Mutating a nanobody against a bacterial nuclease

We begin with a 116-residue nanobody that sits across a strand and nearby helices of its target, a putative bacterial pre-16S rRNA nuclease.

The target: MIVLALDPGSRRVGVALSDPGGSFAFPQPPIEVTAGDGHLAAIARLVAERQVERIVVGLPIGLDGREGPAAKSARRFAAAVERATGRPVELFDERFTTTQAHREMIAAGRKRKHRRGAVDSAAAALLLESWLAARQEPHP

The starting nanobody: EVQLVESGGGLVQAGGSLRLFCAASGFPVSFYMMAWLRQAPGKRREWVALIGILGRTKYADSVKDRFTISRDNAKNTVSLQMNSLKPEDTAIYFCARPITYDDWLWGQGTQVTVSS

In silico complex, binder last:
């Protein structure tokens, strides 16, 4: 099963794909956000080209469980992607996981601008690997 | 600036062990999936071992239970422990990181030669 993760930002959408076995997450070139719906069309093309079956979007809820503007924007984005692609979109909540701490470390590293020659999709790849791991973890 | 440098290759007798190292510069190894590949003479480059961002590993069937990939975030390195080496493990070994699914950053490689 090929899964696509999208990490929306103001200027770019981070992009990651799973392998066909659904074991690992691979970064892809980010998609530029345009004034029109060009980024949604680009996402739909990627979904068709790679035969993506499921889409994951991060849901940034605060530790207090409240949804702020970022969470509402993620929900609107997920709805737009579902309409544009015809594929189910899952909003994934990463609160209270080791993944949250790792994502914060990636964000801190991005602020230092040490990512020359790298695709700006590391957060999308982490989101996808976290989602894949959550489906495989045994219950306590 | 972004660079991968492999080391630790050499000549070893069949049944022996060798440990390869990959030093990364320009990015933290903790942010990316990392891989080892190899290319034997006259053959195409093939995947050997993968380690995901969260530490999940996967191995090619030909090396499973003999090779172990690991990551040291403090030293910013990835390593490959190779045990029970066979002559068919003779190859140039490359450390790699994805730029995209289809485009990978590689090092220059390190030669491993296994004599019978």
């Amino acid at each position: 099963m090929i899964v696509l993760a999208l990490d929306p930002g103001s200027r770019r959408v981070g992009v990651a794909l799973s392998d066909p076995g659904g074991s690992f997450a691979f970064p892809q070139p980010p998609i530029e956000v345009t004034a029109g719906d060009g980024h949604l069309a680009a996402i739909a093309r990627l979904v068709a080209e790679r035969q993506v079956e499921r889409i994951v979007v991060g849901l940034p809820i605060g530790l207090d469980g409240r949804e702020g503007p970022a969470a509402k924007s993620a929900r609107r984005f997920a709805a737009a992607v579902e309409r544009a692609t015809g594929r189910p979109v899952e909003l994934f909540d990463e609160r209270f996981t080791t993944t949250q701490a790792h994502r914060e470390m990636i964000a801190a590293g991005r602020k230092r601008k040490h990512r020359r020659g790298a695709v700006d999709s590391a957060a999308a790849a982490l989101l996808l690997e976290s989602w894949l791991a959550a489906r495989q973890e045994p219950h306590p | 600036e972004v660079q991968l440098v492999e080391s630790g290759g050499g000549l070893v007798q069949a049944g022996g062990s060798l440990r390869l190292f990959c030093a990364a510069s320009g990015f933290p190894v903790s942010f990316y999936m990392m891989a080892w590949l190899r290319q034997a003479p006259g053959k195409r480059r093939e995947w050997v071992a993968l380690i995901g961002i969260l530490g999940r590993t996967k191995y090619a069937d030909s090396v499973k239970d003999r090779f172990t990939i690991s990551r040291d975030n403090a030293k910013n390195t990835v390593s490959l422990q190779m045990n029970s080496l066979k002559p068919e493990d003779t190859a140039i070994y490359f450390c790699a990181r994805p730029i995209t699914y289809d485009d990978w950053l590689w090092g220059q490689g390190t030669q491993v030669t296994v004599s019978s």

All the structures and binding outcomes we discuss are computed, and none has been measured. Residues are numbered sequentially along each chain, with no antibody numbering scheme.

In CDR1, the binder's Phe31 rests on target Met105 and Ile106, while Met33 meets target Phe24 and Phe26. CDR2 presses against a helix carrying Leu126 and Glu129, and also covers Phe24. CDR3 follows the target from Phe26 to Pro29 and forms a salt bridge with its Arg50.

Step 1. We start in CDR2 with p.Ile53Val. The isoleucine lies against target Ala125, Leu126 and Glu129, and makes a backbone hydrogen bond with Glu129. The mutation is predicted to reduce affinity, so we leave it behind. Valine no longer reaches Ala125, and the backbone bonds from binder positions 53 and 54 to Glu129 disappear, as does the CDR3 salt bridge. Being one carbon shorter may be enough to unseat the loop.

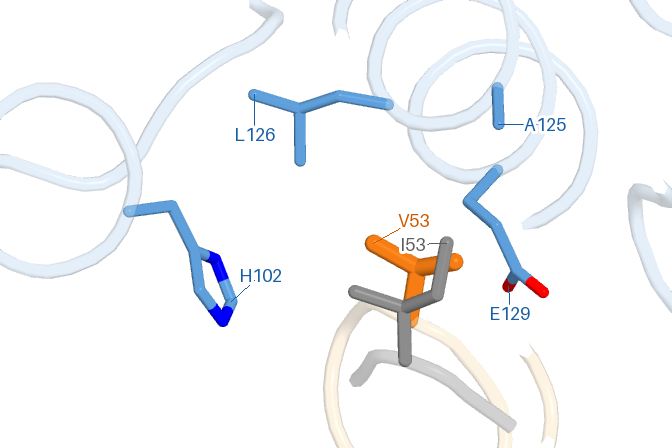
Binder p.Ile53Val beside target Ala125, Leu126 and Glu129, with the old side chain in gray, the new one in orange and target residues in blue. The close-ups each come from a single predicted structure, whose polar contacts are dashed; only those that persist from model to model count as bonds in the text.

Step 2. Next is p.Asp102Thr in CDR3, replacing the aspartate that pairs with target Arg50. Carrying it, the nanobody is expected to bind far more weakly than the best design so far. Threonine finds no lasting partner, and the binder's Trp104 comes away from target Phe26. A neutral side chain cannot form the salt bridge, which probably steadies this end of the loop.

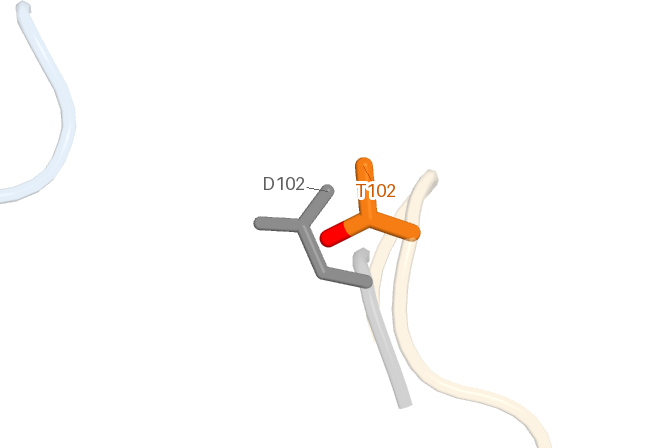
Binder p.Asp102Thr, with the old binder laid onto the new pose and no target residue near enough to draw.

Step 3. Now take p.Gly52Thr, where the CDR2 glycine only grazes target Phe24 and Glu129. Grafting this onto the best design so far loosens its predicted grip. Threonine meets both residues and hydrogen-bonds to Glu129, but the pose shifts. Some contacts appear elsewhere, while binder Pro98 and Thr100 leave target Pro27 and Pro29, and binder Arg56 leaves Phe24. The new bond may come at the price of a poorer overall fit.

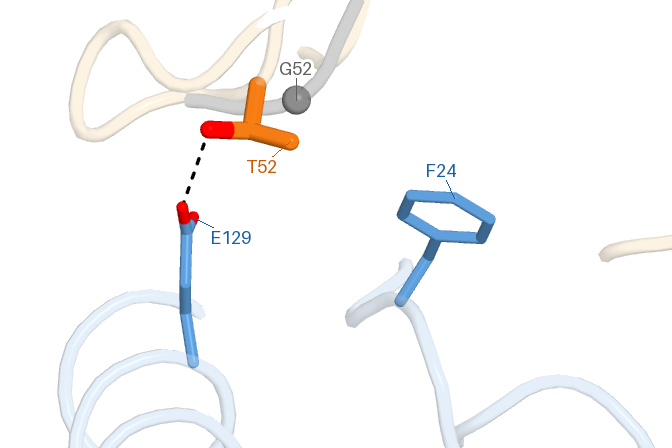
Binder p.Gly52Thr with target Phe24 and Glu129.

Step 4. With p.Leu50Gln we change a CDR2 leucine that leans on target Phe24. We class this one as sharply reducing predicted affinity. The modelling cannot place the variant reliably, so we have no new contacts to read. Plausibly, a polar amide is a poor substitute for hydrocarbon against that aromatic ring.

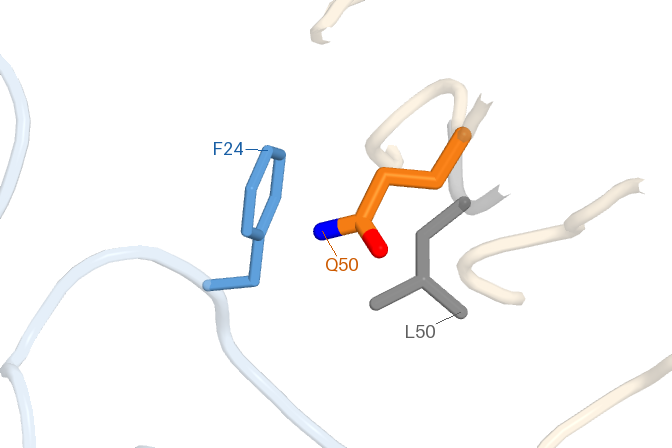
Binder p.Leu50Gln with target Phe24.

Step 5. Further along CDR2 comes p.Leu54Pro. This leucine touches target Leu126 and Glu129, with a backbone hydrogen bond to the latter. With proline, the model gives us a much weaker binder, again without a trustworthy pose. Proline lacks an amide hydrogen and restricts the backbone, so it may spoil both the bond and the shape that fits the helix.

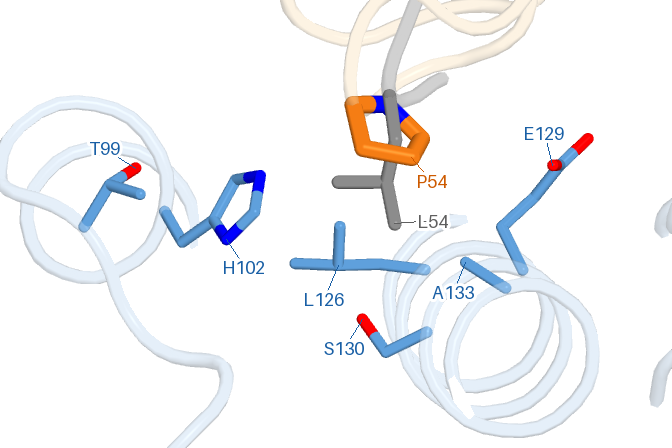
Binder p.Leu54Pro near target His102, Leu126, Glu129 and Ser130.

Step 6. We return to the partner of target Arg50 with p.Asp102Glu, keeping the charge and adding a carbon. The computed hold on the target slackens. Glutamate makes no persistent contact, and although binder Leu54 gains target His102, it loses its backbone bond to Glu129. Taken with threonine, this suggests that the salt bridge needs both the charge and the length of aspartate.

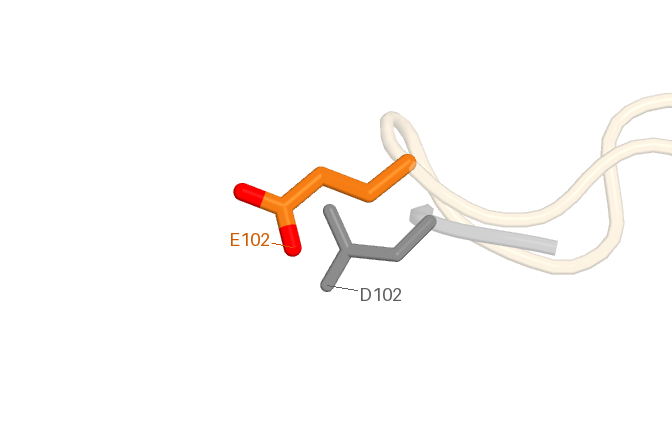
Binder p.Asp102Glu, with the old binder superimposed on the new pose and no target residue close enough to show.

Step 7. In CDR1, p.Tyr32Phe removes the hydroxyl from a tyrosine that just brushes target Ala118. The prediction is enhanced affinity, and this becomes the best design so far. Phenylalanine settles against target Pro27, Val119 and Ala122, and its binder neighbour Phe31 also reaches Val119. These are nonpolar partners, so the hydroxyl probably kept the ring from a patch where it would be costly to bury.

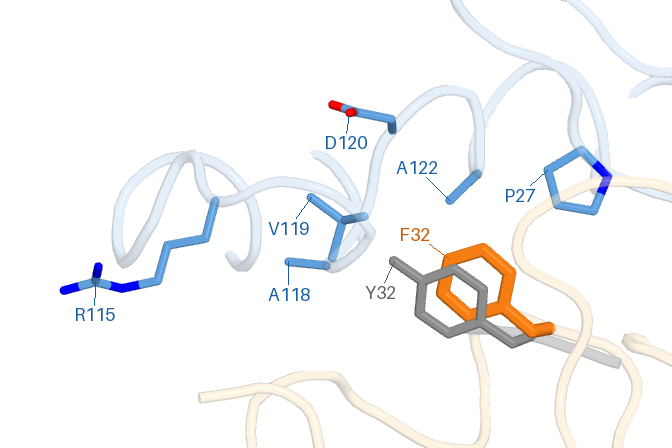
Binder p.Tyr32Phe among target Pro27, Ala118, Val119 and Ala122.

Step 8. Next door, p.Phe31Tyr adds a hydroxyl to a ring that now contacts target Met105, Ile106, Val119 and Ala122. This nanobody is expected to bind about as well as the best design so far, and we keep phenylalanine. Tyrosine holds all those partners except Ile106. Binder Ser30 loses a backbone bond to target His102, and binder Leu54 loses target Thr99. Apparently the ring preserves enough packing to tolerate the hydroxyl here.

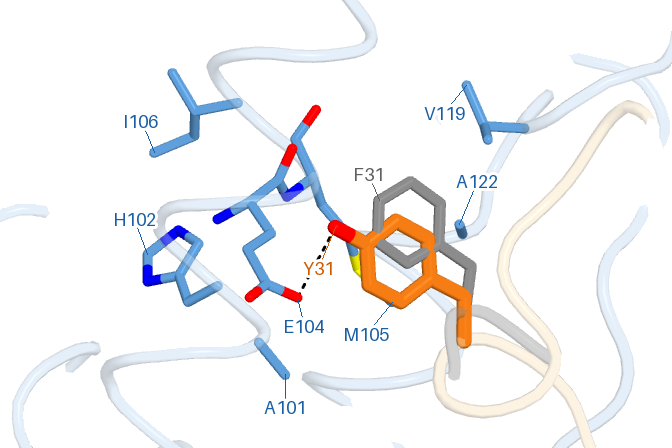
Binder p.Phe31Tyr with target Met105, Ile106, Val119 and Ala122.

Step 9. Consider p.Ile51Gln, at a CDR2 position with no regular contact with the target. Adding it leaves the predicted grip essentially unchanged, and isoleucine stays. Glutamine also remains clear of the target, though binder Phe32 loses target Val119. The side chain probably lies outside the binding surface.

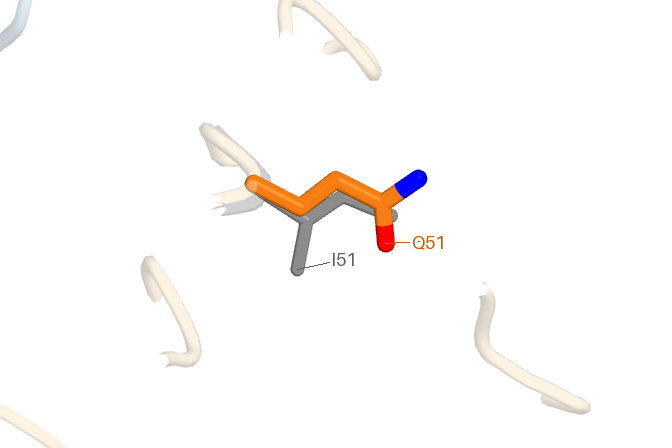
Binder p.Ile51Gln, with no target residue within drawing distance.

Step 10. We revisit p.Ile53Val, now alongside Phe32. Isoleucine still contacts target Ala125, Leu126 and Glu129. This time the mutation counts as strongly affinity-reducing in the prediction. Valine keeps its backbone bond to Glu129 but packs only against Leu126. Binder Leu54 and Ser30 lose their backbone bonds, and Phe32 lets go of target Pro27. In both backgrounds, valine seems too short to seat CDR2 fully.

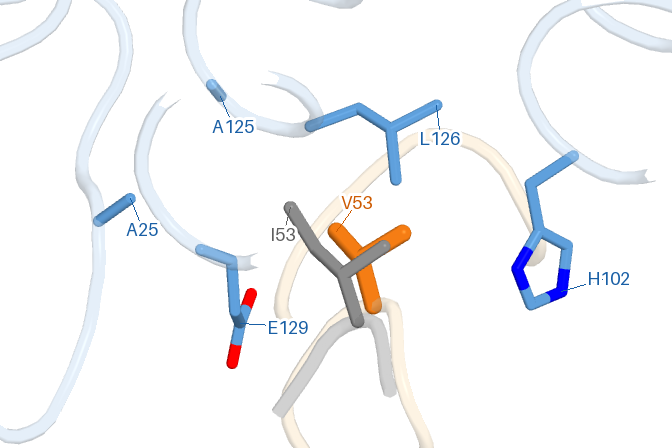
Binder p.Ile53Val in the Phe32 background, with target His102, Ala125, Leu126 and Glu129.

Step 11. In CDR3, p.Tyr101Trp enlarges a residue that now lies against target Asp19, Pro20 and Phe26 and makes a backbone hydrogen bond with Gln28. The result is a weaker predicted binder than the best design so far. Tryptophan keeps Asp19 and Pro20 and reaches target Ile2 and Ser18, but gives up Phe26 and the Gln28 bond, which binder Ile99 takes over. Binder Phe32 also loses target Ala122. The larger ring may pull the loop out of position.

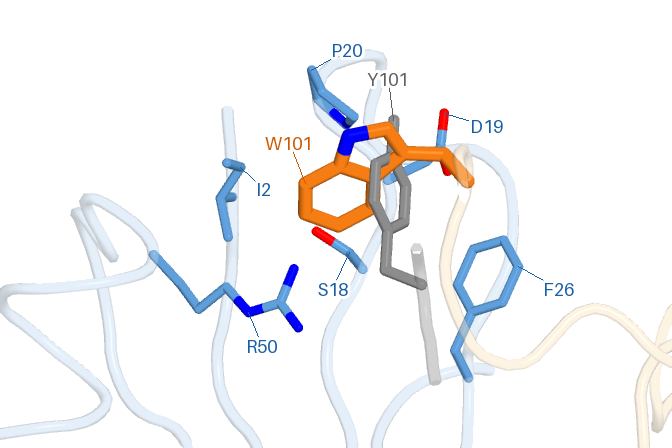
Binder p.Tyr101Trp near target Ile2, Ser18, Asp19, Pro20 and Phe26, with the old binder laid onto the new pose.

Step 12. Then we have p.Lys58Ser, shortening a CDR2 lysine that rests on target Phe24. The modelled grip loosens. Serine still touches Phe24, and the only contact lost is between binder Leu54 and target Thr99. Lysine's long chain may cover the ring better, but the contacts do not really explain the result.

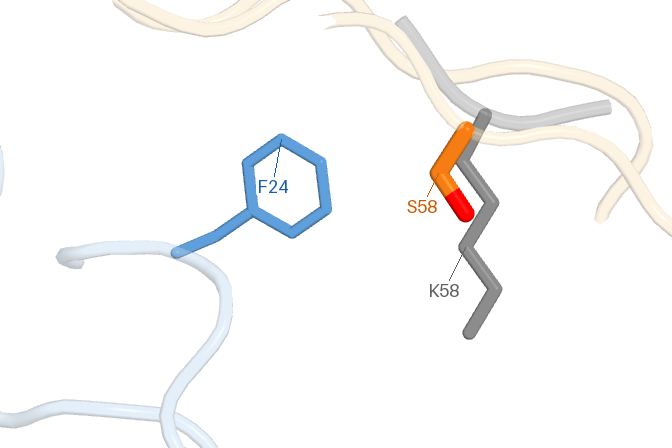
Binder p.Lys58Ser with target Phe24.

Step 13. Back in CDR3, p.Tyr101Ile replaces the ring that touches target Asp19, Pro20 and Phe26 with a branched aliphatic group. Computed affinity rises, and we carry the mutation forward with Phe32. Isoleucine keeps Phe26 and the backbone bond to Gln28 while dropping Asp19 and Pro20. No new contact accounts for the gain. Since tryptophan did the reverse, a compact fit against Phe26 may matter more than reach.

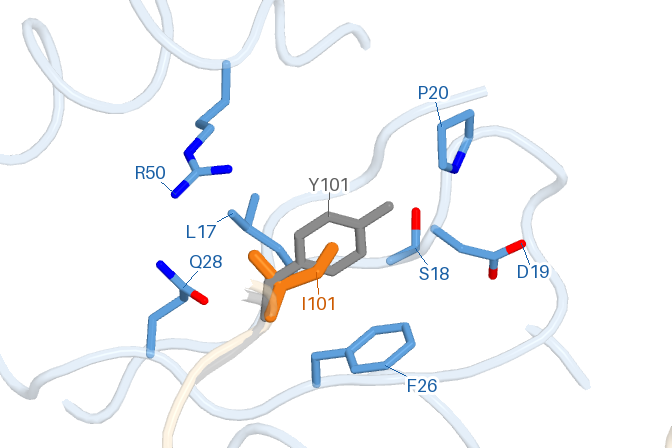
Binder p.Tyr101Ile with target Asp19, Pro20, Phe26 and Gln28.

Step 14. With p.Gly52Leu we return to the glycine that skims target Phe24 and Glu129. Carrying leucine, the nanobody is predicted to bind more strongly, and it becomes the best design so far. Leucine packs against both residues, and binder Ile53 gains target His102, although binder Leu54 loses Thr99 and binder Arg56 loses a hydrogen bond to target Gln136. Threonine reached the same partners, so filling the gap cannot be the whole story. Leucine's greasier side chain, branched further from the backbone, may fit more easily, though we are comparing different backgrounds.

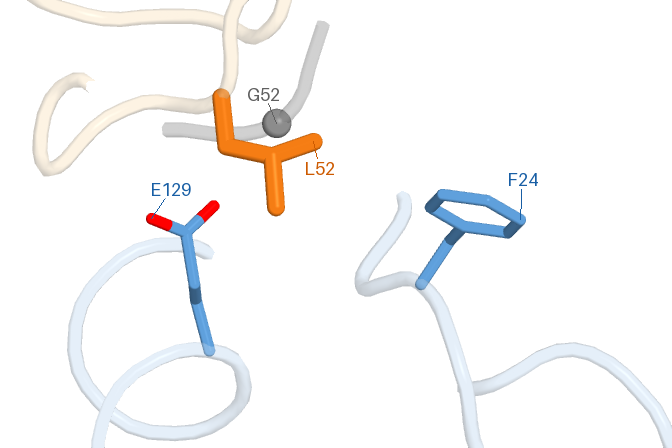
Binder p.Gly52Leu with target Phe24 and Glu129.

Step 15. Now we try p.Leu54Phe. Here leucine contacts target His102, Leu126, Glu129 and Ser130, and keeps its backbone bond to Glu129. The predicted hold becomes much weaker, and no dependable pose emerges. Phenylalanine is hydrophobic and retains the amide hydrogen, so crowding is a likely cause. Together with proline, it suggests a site that is particular about shape.

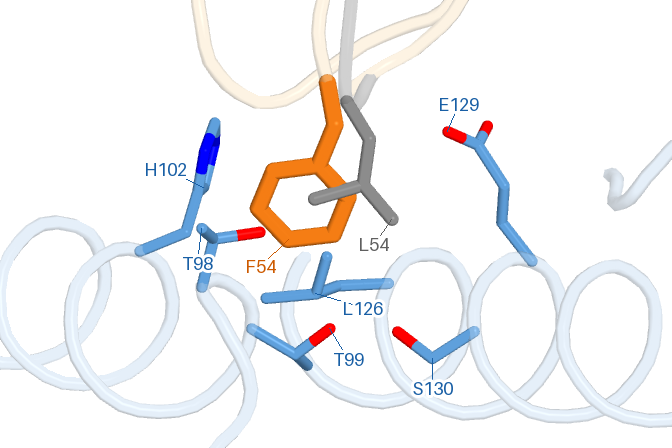
Binder p.Leu54Phe laid onto the earlier design's pose, near target His102, Leu126, Glu129 and Ser130.

Step 16. Beside it, p.Ile53Leu moves the branch of a side chain that contacts target His102, Ala125, Leu126 and Glu129. We class it as greatly reducing predicted affinity. Leucine retains the backbone bond to Glu129 but packs only on Ala125. Binder Phe32 trades target Ala122 for Ala118, and binder Ser30 and Arg97 lose hydrogen bonds. Valine has isoleucine's branching and leucine has its size, yet this site appears to need both.

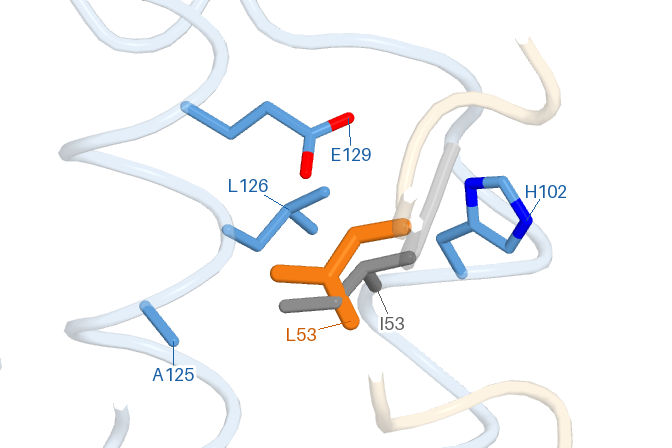
Binder p.Ile53Leu with target His102, Ala125, Leu126 and Glu129.

Our best design overall comes from step 14 and carries p.Tyr32Phe, p.Gly52Leu and p.Tyr101Ile. It is predicted to bind far better than the starting nanobody, with a confidently modelled interface.

Its sequence: EVQLVESGGGLVQAGGSLRLFCAASGFPVSFFMMAWLRQAPGKRREWVALILILGRTKYADSVKDRFTISRDNAKNTVSLQMNSLKPEDTAIYFCARPITIDDWLWGQGTQVTVSS

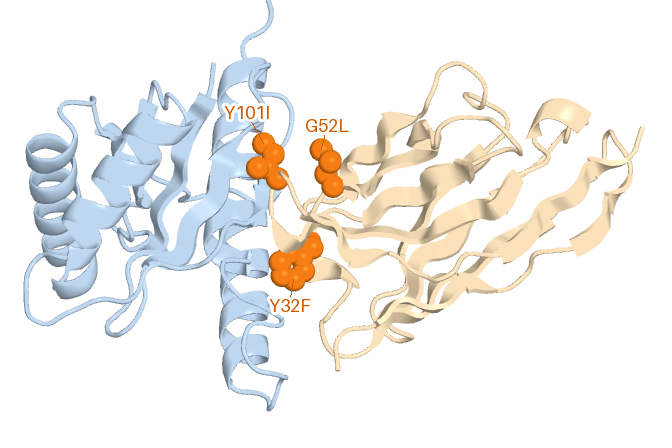
The whole final complex, with the target in pale blue, the binder in pale orange and side chains that differ from the start as orange spheres.

So what does this target want? The predictions favor closely fitted nonpolar side chains, supported by backbone hydrogen bonds and a salt bridge. In CDR1, they favor an aromatic ring at binder position 31 against target Met105, and phenylalanine at 32 against target Pro27, Val119 and Ala122. In CDR2, they favor Leu50, Leu52 and Lys58 around target Phe24, with Ile53 and Leu54 on the helix bearing Leu126 and Glu129. In CDR3, they favor a compact Ile101 on target Phe26 and Asp102 opposite target Arg50.

They argue against glutamine at binder position 50, threonine at 52 and serine at 58, against proline or phenylalanine at 54, and against extra bulk at 101. Above all, they warn us about swaps that look conservative: at binder Ile53 and Asp102, even close chemical relatives lower the predicted affinity.